# Reading a Rieske domain through an antibody's loops

The target is a Rieske domain-containing protein from Pseudomonadota, a member of a family best known for holding an iron-sulfur cluster. The binder is an antibody Fv, a heavy variable domain (H:) paired with a light one (L:). Everything below, structures and binding outcomes alike, came out of a computer model and not from an experiment. Residues are numbered straight along each chain, not by an antibody scheme.

Target sequence: MSQLPETGSLAIQAHGKSILICRSGDNFHAIANRCSHQQQPLEGGHVRGRFIACPFHGVRFDLQTGIPLGALTKIAIDVYPLRIVGERIEVADLSPG

Starting design: VH: QVQLVQSGAEVKKPGASVKVSCKASGYFLENWRHHWVRQAPGQGLEYMGWITISTGSTNYAQKFQGRVTMTRDTSISTVYMEVRRLRSDDTAVYYCATIRAKSSVWGQGTLVTVSS VL: DIVMTQSPSSLSASVGDRVTITCRASQNIGINLHWYQHEPGKAPKLLIYAASHLAGGVTSRFSGSGSGTDFTLTISTLQPEDFATYYCLQLLGDIYTFGGGTKVDIK

Backbone model:
């Protein structure tokens, strides 16, 4: 919690995966830390409103659904459930559907 | 595995209110939007709005603003959808859902019948 | 709200036919579109996600195409279980919207 600014992101390791915790105001999202365009990390990408931009080529992903905007990729990224317990962020691993 | 379980069917008179519950089980879904959708007999699917359990934030489709209220109880992972001032054309099956890129989990539906 | 215009509203077809259903968005929604199959009394079933990707457990007779404003659902070889109503859903807006639906009836 304290490592995560009101707008920003933090990479963590959970469930054997690199997961990016994104914050936009009071909204928290957990996404795969891997852009579906060329598989680069999303860590360091710009969080703006309901989107994150990949720092490599600027592909934007909807933080709620994982669906990309624009034409660089048509492959959605995984989005994970989370909850906040005190100052801790807990992330669940759901099987891809 | 995620499941959404809704409260049972309701019969109401015009002018009354109905409150349908939707309980999430299997995983905690507190940061995800829970969507509400209905289908009146002989009609298409109609999107109503969403609520997020963790924040209580809501947004309603314009048709339903002023008559629909969504609330939640974080302690039991349950969202509620209430329609006030019911009319006969509010007779429908009401669904809650979580909608993601690759998956869509729906409740079993709740029939609300409004008749005099 | 983003308006989704779905056509046709209904069609009659025979087992084995190729069926094509279209949706047009009132603004560019990229690939933020799902296709659902719906039978009365059951919850909607996701067929195609993000315009073109087959949902898990869905037969490859279904396919989706398009981006931006024009989208197509195709059933390559209609089977008896495919007689249902089909809906597109846009999920770019903060408020989602369904198309009006396409009822596929036996001829």
């Amino acid at each position: 919690m304290s490592q995560l600014p009101e707008t920003g992101s933090l990479a963590i390791q959970a469930h054997g995966k690199s997961i990016l915790i994104c914050r936009s105001g009071d909204n928290f999202h957990a996404i795969a830390n891997r852009c579906s365009h060329q598989q680069q990390p999303l860590e360091g990408g710009h969080v703006r409103g309901r989107f994150i931009a990949c720092p490599f080529h600027g592909v934007r992903f909807d933080l709620q659904t994982g669906i990309p905007l624009g034409a660089l990729t048509k492959i959605a990224i995984d989005v994970y459930p989370l909850r906040i317990v005190g100052e801790r962020i807990e992330v669940a691993d759901l099987s891809p559907g | 595995q995620v499941q959404l379980v809704q409260s049972g069917a309701e019969v109401k008179k015009p002018g009354a209110s109905v409150k349908v519950s939707c309980k999430a089980s299997g995983y905690f879904l507190e940061n995800w939007r829970h969507h509400w959708v209905r289908q009146a007999p002989g009609q298409g699917l109609e999107y109503m709005g969403w609520i997020t359990i963790s924040t209580g934030s809501t947004n309603y489709a314009q048709k339903f603003q002023g008559r629909v209220t969504m609330t939640r109880d974080t302690s039991i992972s349950t969202v509620y959808m209430e329609v006030r001032r019911l009319r006969s054309d509010d007779t429908a099956v009401y669904y809650c859902a979580t909608i993601r890129a690759k998956s869509s989990v729906w409740g079993q539906g709740t029939l609300v019948t409004v008749s005099s | 709200d983003i308006v989704m215009t779905q056509s046709p509203s209904s069609l009659s077809a025979s087992v084995g036919d190729r069926v094509t259903i279209t949706c047009r968005a009132s603004q560019n929604i990229g690939i933020n579109l799902h296709w659902y199959q719906h039978e009365p009394g059951k919850a909607p079933k996701l067929l195609i996600y993000a315009a073109s990707h087959l949902a898990g457990g869905v037969t490859s007779r279904f396919s989706g195409s398009g981006s931006g404003t024009d989208f197509t659902l195709t059933i390559s070889t209609l089977q008896p279980e495919d007689f249902a109503t089909y809906y597109c859903l846009q999920l770019l807006g903060d408020i989602y919207t369904f198309g009006g639906g396409t009822k596929v009836d036996i001829k």

In the starting model, the first heavy loop, CDR-H1, lay along the target's 79–83 stretch and its C-terminal end. H:Y27 sat on A92 and L94, H:F28 on L82, R83, E90 and A92, and H:W32 on V79, Y80, P81 and L94. In CDR-H3, H:K102 formed a salt bridge with D78, while H:R100 reached the backbone of Q64. The light chain covered the other side: L:I31 in CDR-L1 touched I67, P68 and K74, L:H53 in CDR-L2 bonded to the backbone of K74, and L:L92 in CDR-L3 used its own backbone to bond to R50.

Each mutant below is compared with the reference, meaning the best design up to that point.

## The first heavy loop and its neighbors

The first mutant combined H:F28M, L:L92M and L:D94W. It was a large predicted loss, and the reference stayed as it was. H:F28 had covered L82, R83, E90 and A92, L:L92 had held R50 through its backbone, and L:D94 had only grazed R50. The model gave no trustworthy placement for the new side chains. Bulky tryptophan may have been hard to fit at L:94, but the replacements were not separated.

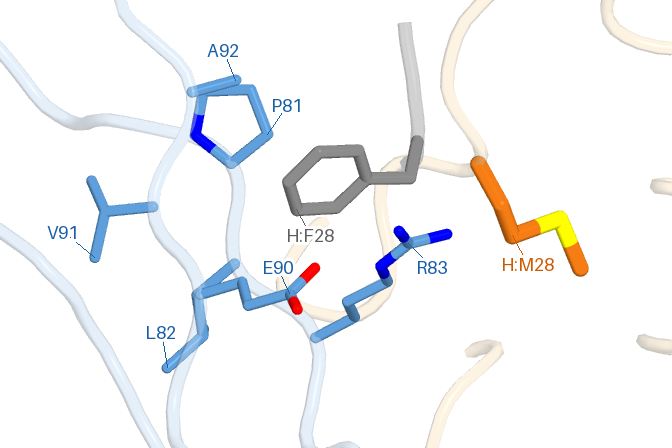
H:F28M, with the old side chain gray, the new one orange and the target's P81, L82, R83, E90, V91 and A92 blue; the mutant is laid onto the earlier design's pose. Each close-up shows one of several predicted models, with close polar atoms joined by dashes; the text goes by what most predictions agree on, which may be fewer bonds.

Next came H:Y27I, H:E30I and H:N31L, all in CDR-H1. This mutant scored far below the reference, which was kept. Before the change, H:Y27 rested on A92 and L94, H:E30 on R83, and H:N31 bonded to the backbone of L82 through its side chain. No reliable pose emerged afterwards. Isoleucine at H:30 gave up a negative charge beside the positive R83, a plausible part of the cost.

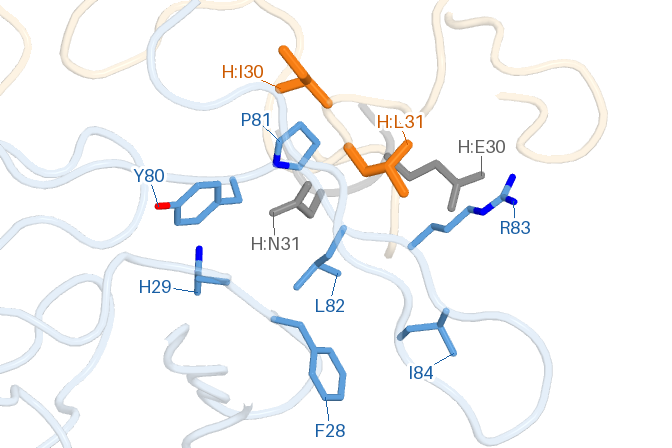
H:E30I and H:N31L near target residues F28, H29, Y80, P81, L82, R83 and I84.

The third mutant carried H:N31H and H:R100Q. It was a predicted gain, and both replacements became part of the reference. Histidine lost asparagine's bond to the L82 backbone but lay against the target's own F28 as well as L82. Glutamine at H:100 lost the bond to the Q64 backbone and kept its contact with V79. Histidine's ring probably suited those two hydrophobic neighbors, though the pair was tested only together.

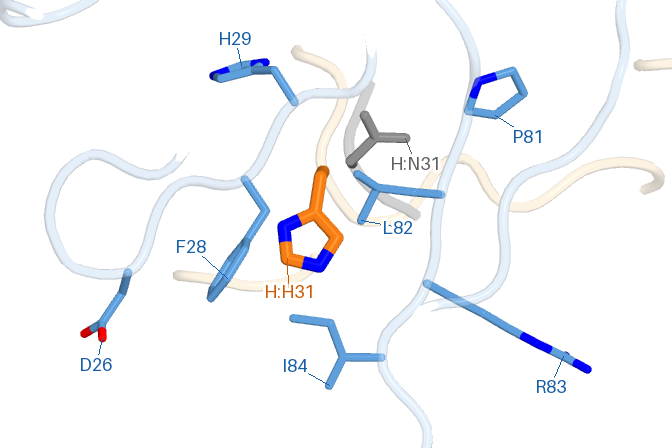
H:N31H near target residues D26, F28, H29, P81, L82, R83 and I84.

## CDR-H3 and the light chain's first loop

H:L29I and H:K102M were tried together. The pair was predicted to destabilize the complex severely, so neither was carried forward. H:L29 had made only slight contact with P81, whereas H:K102 had formed a salt bridge with D78. The mutant had no dependable pose, but methionine has no charge to offer D78, which may explain much of the drop.

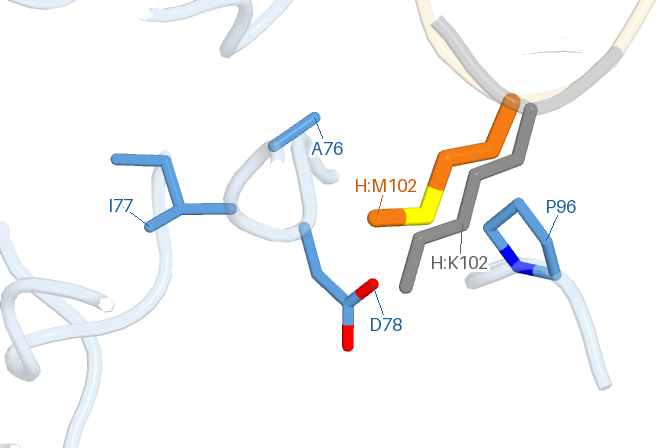
H:K102M near target residues A76, I77, D78 and P96.

The next mutant joined H:S103I, L:N32F and L:D94T. It was predicted to stabilize the complex, and all three replacements entered the reference. H:S103 had made no lasting contact; isoleucine rested on L94. L:N32 had only skimmed I67, P68 and L69, while phenylalanine lay firmly against them and D62. L:A50 also gained contact with I67. There were costs: L:D94's salt bridge with R50, H:R33's backbone bond to Q64, and H:A101's contact with I67. The new ring's match to a hydrophobic patch is a likely contributor, although no single change was isolated.

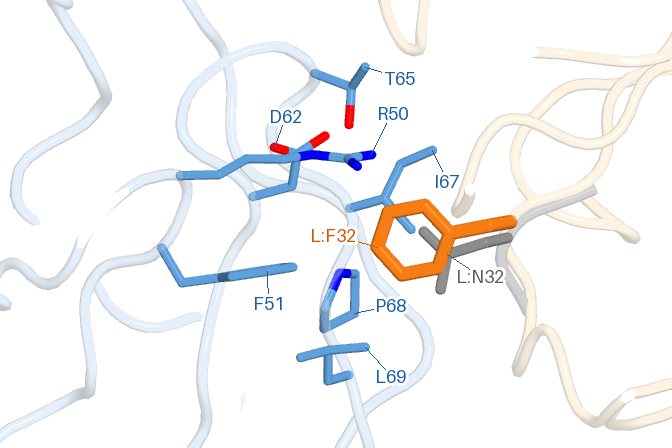
L:N32F near target residues R50, F51, D62, T65, I67, P68 and L69.

H:F28V, H:I99H and L:F32I followed. The mutant scored far below the reference and was dropped. By now H:F28 shared a backbone-to-backbone bond with L82 and covered L82, R83, E90, V91 and A92; L:F32 covered D62, I67, P68 and L69; H:I99 scarcely met T65. None of the replacements had a trustworthy position. Two aromatic rings had given way to smaller side chains, which may have left hydrophobic surface uncovered.

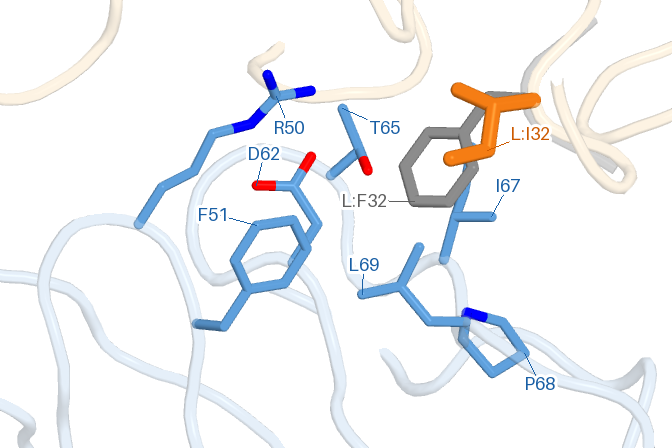
L:F32I near target residues R50, F51, D62, T65, I67, P68 and L69, laid onto the earlier design's pose.

## Position H:28 and the tip of CDR-H3

In the mutant with H:F28Y and L:L92Q, the result was a predicted loss, and the reference did not change. Tyrosine kept the backbone bond with L82 and the contacts with L82, R83 and E90, but not those with V91 and A92. L:Q92 still bonded to R50 through its backbone. Elsewhere, L:L91 came away from T65 and I67, and H:R33 no longer sat close to the like-charged R50. Tyrosine's added polar hydroxyl may suit this hydrophobic spot less well.

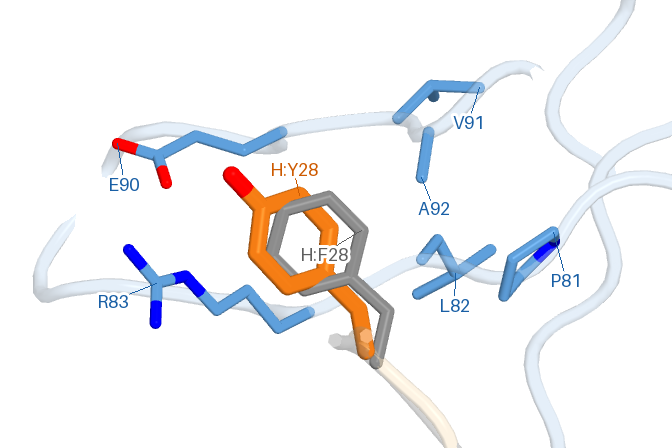
H:F28Y near target residues P81, L82, R83, E90, V91 and A92.

H:Q100R was then paired with L:G93S. This mutant scored below the reference and was set aside. Arginine bonded to the Q64 backbone and covered both Q64 and V79, where glutamine had touched only V79. L:S93, like the glycine before it, came no closer than a light brush with R50. H:W32 lost its contact with V79, but overall the contacts do not clearly explain the loss.

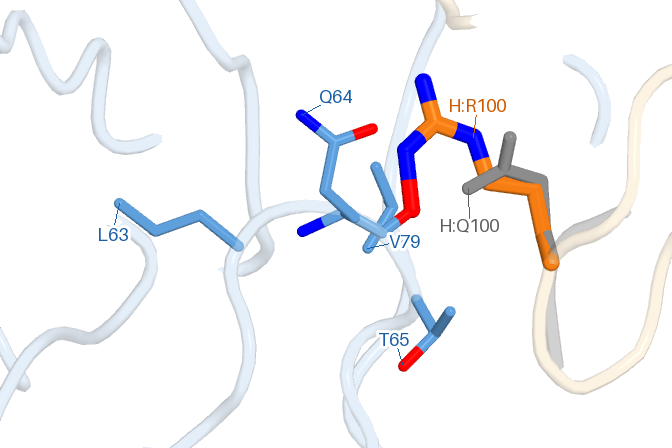
H:Q100R near target residues L63, Q64, T65 and V79.

H:Q100S, L:F32M and L:H53D came as a trio. They gave a predicted loss, and none was kept. Serine at H:100 left V79 for a faint touch on Q64 and T65. L:M32 held D62, I67 and L69 but not P68, and L:D53 lost histidine's bond to the K74 backbone. H:W32 also left L94, and L:L91 left T65 and I67, while H:A101 gained I67. Serine's short side chain may be one reason, among several changes.

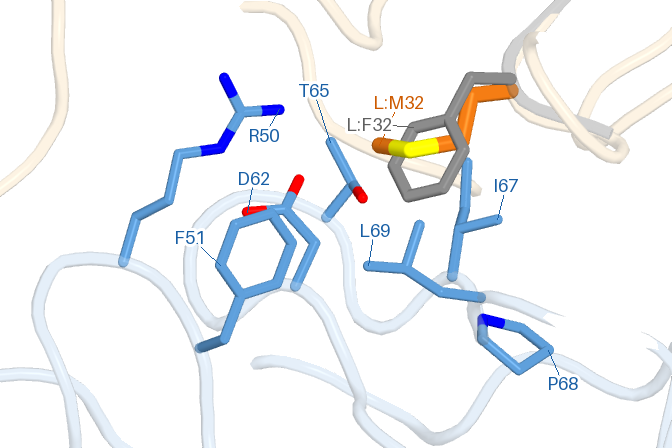
L:F32M near target residues R50, F51, D62, T65, I67, P68 and L69.

H:F28V returned, this time with H:H31V. The mutant was predicted to bind less well than the reference, which remained in place. Valine at H:28 touched only R83, losing the backbone bond with L82 and the contacts with L82, E90, V91 and A92. H:V31 still met the target's F28 and L82, and H:A101 gained I67. Valine is probably too small to fill phenylalanine's place at H:28.

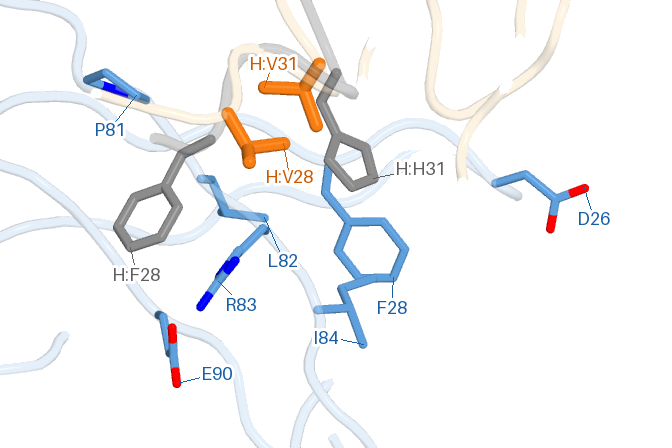
H:F28V and H:H31V near target residues D26, F28, P81, L82, R83, I84 and E90.

## The light chain's third loop and its surroundings

H:I103F, L:L91R and L:Y96F made up the next mutant. It was a large predicted loss, and nothing was carried forward. H:I103 had rested on L94, L:L91 had bonded to R50 through its backbone while covering T65 and I67, and L:Y96 had lightly met Q64 and T65. The model could not place the new versions with confidence. Arginine at L:91 would bring a positive charge near R50, a likely source of repulsion.

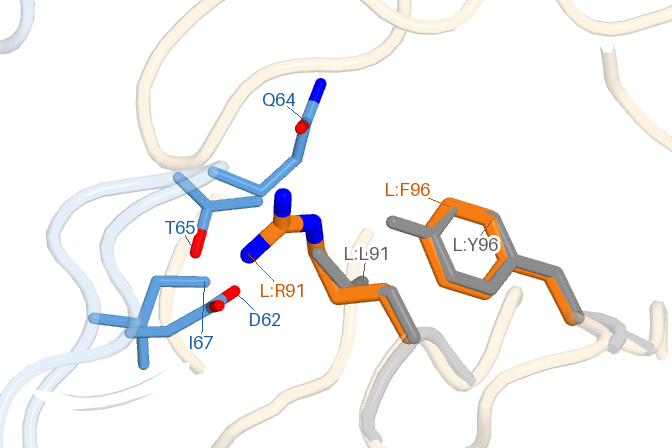
L:L91R and L:Y96F near target residues D62, Q64, T65 and I67, laid onto the earlier design's pose.

H:F28Y came back alongside L:L91Y and L:T94Y. Together they scored far below the reference, which was retained. The contacts at stake were H:F28's broad cover from L82 to A92, L:L91's hold on R50, T65 and I67, and L:T94's slight touch on R50. No dependable pose was found. Two bulky rings added to CDR-L3 may have been difficult to accommodate, though H:28 changed as well.

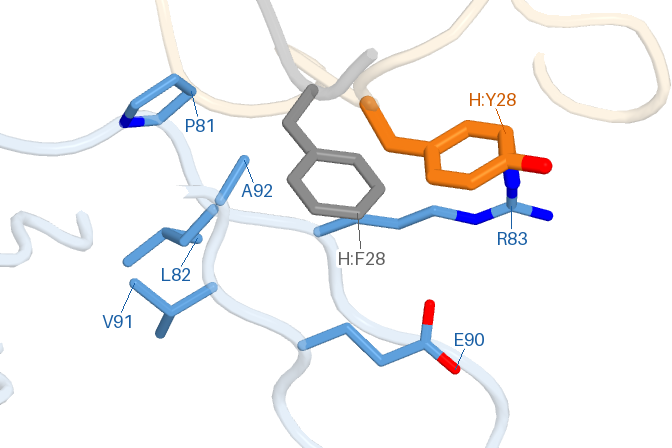
H:F28Y near target residues P81, L82, R83, E90, V91 and A92.

The following mutant held H:H31G, H:Q100R and L:I31L. It was predicted to destabilize the complex strongly, and the reference stood. H:G31 lost the target's F28 and L82, gaining only a bond from its backbone to Q64. H:R100 bonded to the V79 backbone, L:L31 kept K74 but lost I67 and P68, H:F28 let go of L82, and L:F32 let go of P68. Glycine has no side chain to cover what histidine had covered, a probable part of the loss.

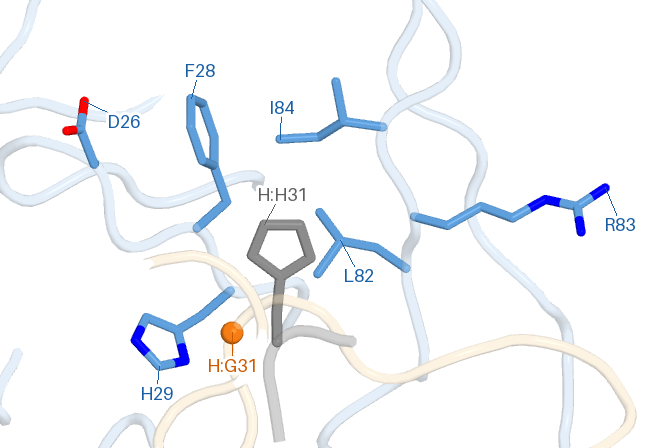
H:H31G near target residues D26, F28, H29, L82, R83 and I84.

L:F32V and L:Y96V were tested as a pair. The outcome was a large predicted loss, and both were discarded. L:V32 kept I67 but not D62, P68 or L69, and L:V96 had no lasting contact. L:L91 also left T65 and I67. H:A101 now lay against those same two residues, but gave up its backbone-to-backbone bond with T65. Valine's small size probably left much of the patch under L:32 exposed.

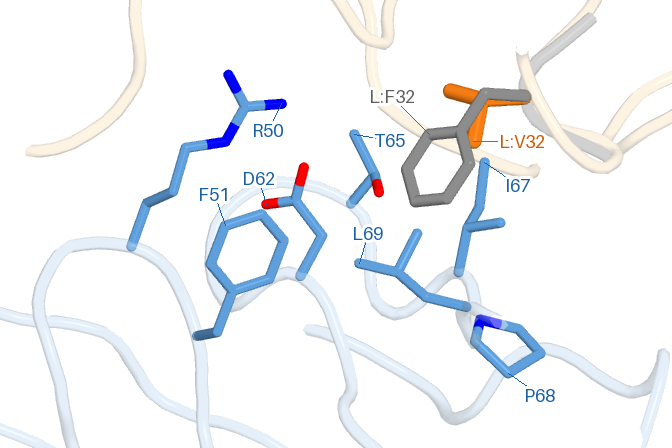
L:F32V near target residues R50, F51, D62, T65, I67, P68 and L69.

## Both chains at the Q64–G70 stretch

One mutant brought together H:Q100K, L:G30D and L:G93S. It scored above the reference, and all three replacements were carried forward. Lysine bonded to the Q64 backbone and covered Q64, T65 and V79. L:G30 had made no steady contact; aspartate lay on L69 and bonded to the backbone of G70. L:S93 still only grazed R50, and H:F28 lost its backbone bond with L82. Aspartate's polar side chain, able to bond where glycine had none, may have helped, but the three shared the result.

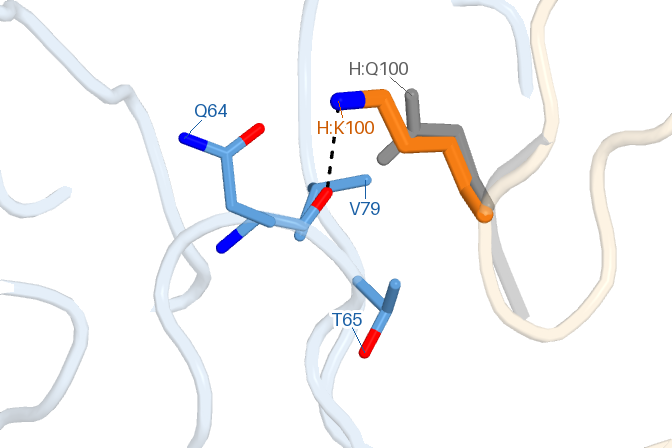
H:Q100K near target residues Q64, T65 and V79.

L:H53W, L:L91G and L:L92E were introduced next. The mutant fell far below the reference in predicted binding and was rejected. L:H53 had bonded to the K74 backbone, L:L91 had covered T65 and I67, and both L:L91 and L:L92 had held R50 through their backbones. No reliable pose showed what replaced these contacts. Glycine at L:91 removed a hydrophobic side chain, which may have contributed.

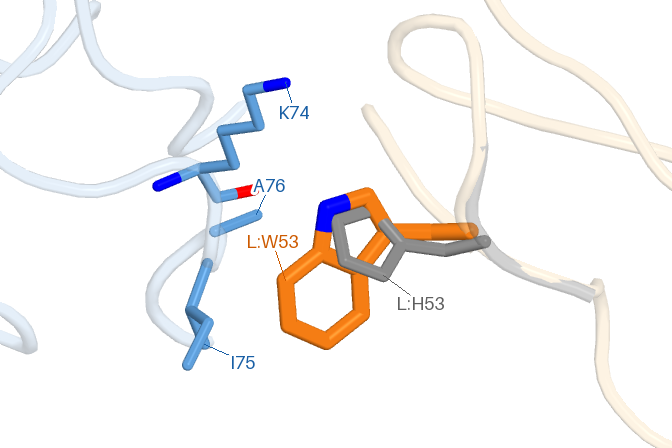
L:H53W near target residues K74, I75 and A76, laid onto the earlier design's pose.

H:F28L, L:D30W and L:L91S were also combined. They were predicted to destabilize the complex by a wide margin, so the reference was unchanged. H:F28 had reached from P81 to R83 and from E90 to A92, L:D30 had held L69 and G70, and L:L91 had held R50, T65 and I67. The model had no confident placement for the mutant. Losing the aromatic ring at H:28 is one possible cause among three.

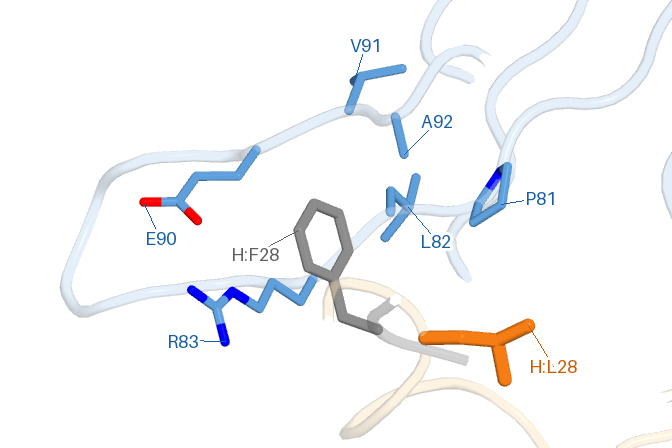
H:F28L near target residues P81, L82, R83, E90, V91 and A92.

H:K102G and L:L92F formed the last mutant. It was a predicted loss, and the reference held. H:G102 made no steady contact, whereas L:F92 kept its backbone bond to R50. L:D30 gained a salt bridge with K74, L:H53 met I75, and H:A101 met I67. Against that, H:K100 left T65, L:L91 lost its backbone bond to R50, and H:R33 moved off the like-charged R50. The missing salt bridge between H:K102 and D78 is the likeliest explanation.

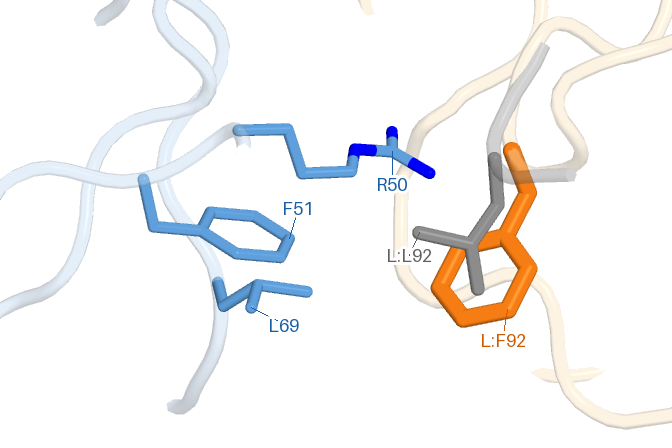
L:L92F near target residues R50, F51 and L69.

The overall best was therefore the mutant with H:Q100K, L:G30D and L:G93S, built on the earlier gains. It differs from the start by H:N31H, H:R100K, H:S103I, L:G30D, L:N32F, L:G93S and L:D94T, and its predicted binding is far above the starting design's.

Final design: VH: QVQLVQSGAEVKKPGASVKVSCKASGYFLEHWRHHWVRQAPGQGLEYMGWITISTGSTNYAQKFQGRVTMTRDTSISTVYMEVRRLRSDDTAVYYCATIKAKISVWGQGTLVTVSS VL: DIVMTQSPSSLSASVGDRVTITCRASQNIDIFLHWYQHEPGKAPKLLIYAASHLAGGVTSRFSGSGSGTDFTLTISTLQPEDFATYYCLQLLSTIYTFGGGTKVDIK

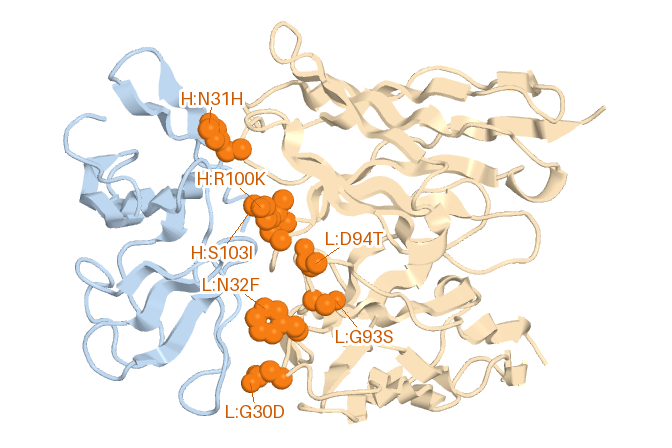
The whole final complex, with the target pale blue, the binder pale orange and the side chains that differ from the start as orange spheres.

## What this target wants from a binder

The predictions favor a phenylalanine at H:28, over P81–R83 and E90–A92. Methionine, valine, leucine and tyrosine all came with losses there, though always beside other changes. At H:31, histidine against the target's F28 and L82 is favored; leucine, valine and glycine appeared only in losing mutants.

In CDR-H3, the models favor a lysine at H:102 to pair with D78, since both uncharged replacements accompanied losses. Lysine is also favored at H:100, near Q64, T65 and V79. Positive charge alone is not the rule there, because arginine gave way to glutamine in one gain and fared poorly when it returned. Isoleucine at H:103, on L94, came with a gain, while phenylalanine came with a loss.

On the light chain, the I67–L69 patch favors a large aromatic side chain at L:32: phenylalanine came in with a gain, and isoleucine, methionine and valine with losses. Aspartate at L:30, by L69 and G70, belongs to the best design, but its own share is unknown. Leucine at L:91 is favored over arginine, tyrosine, glycine and serine, with the same doubt about shared changes. Near R50, the predictions favor avoiding bulky rings at L:94, where threonine was accepted, and avoiding added positive charge at L:91. L:G93S appeared in both a loss and a gain, so it teaches little by itself.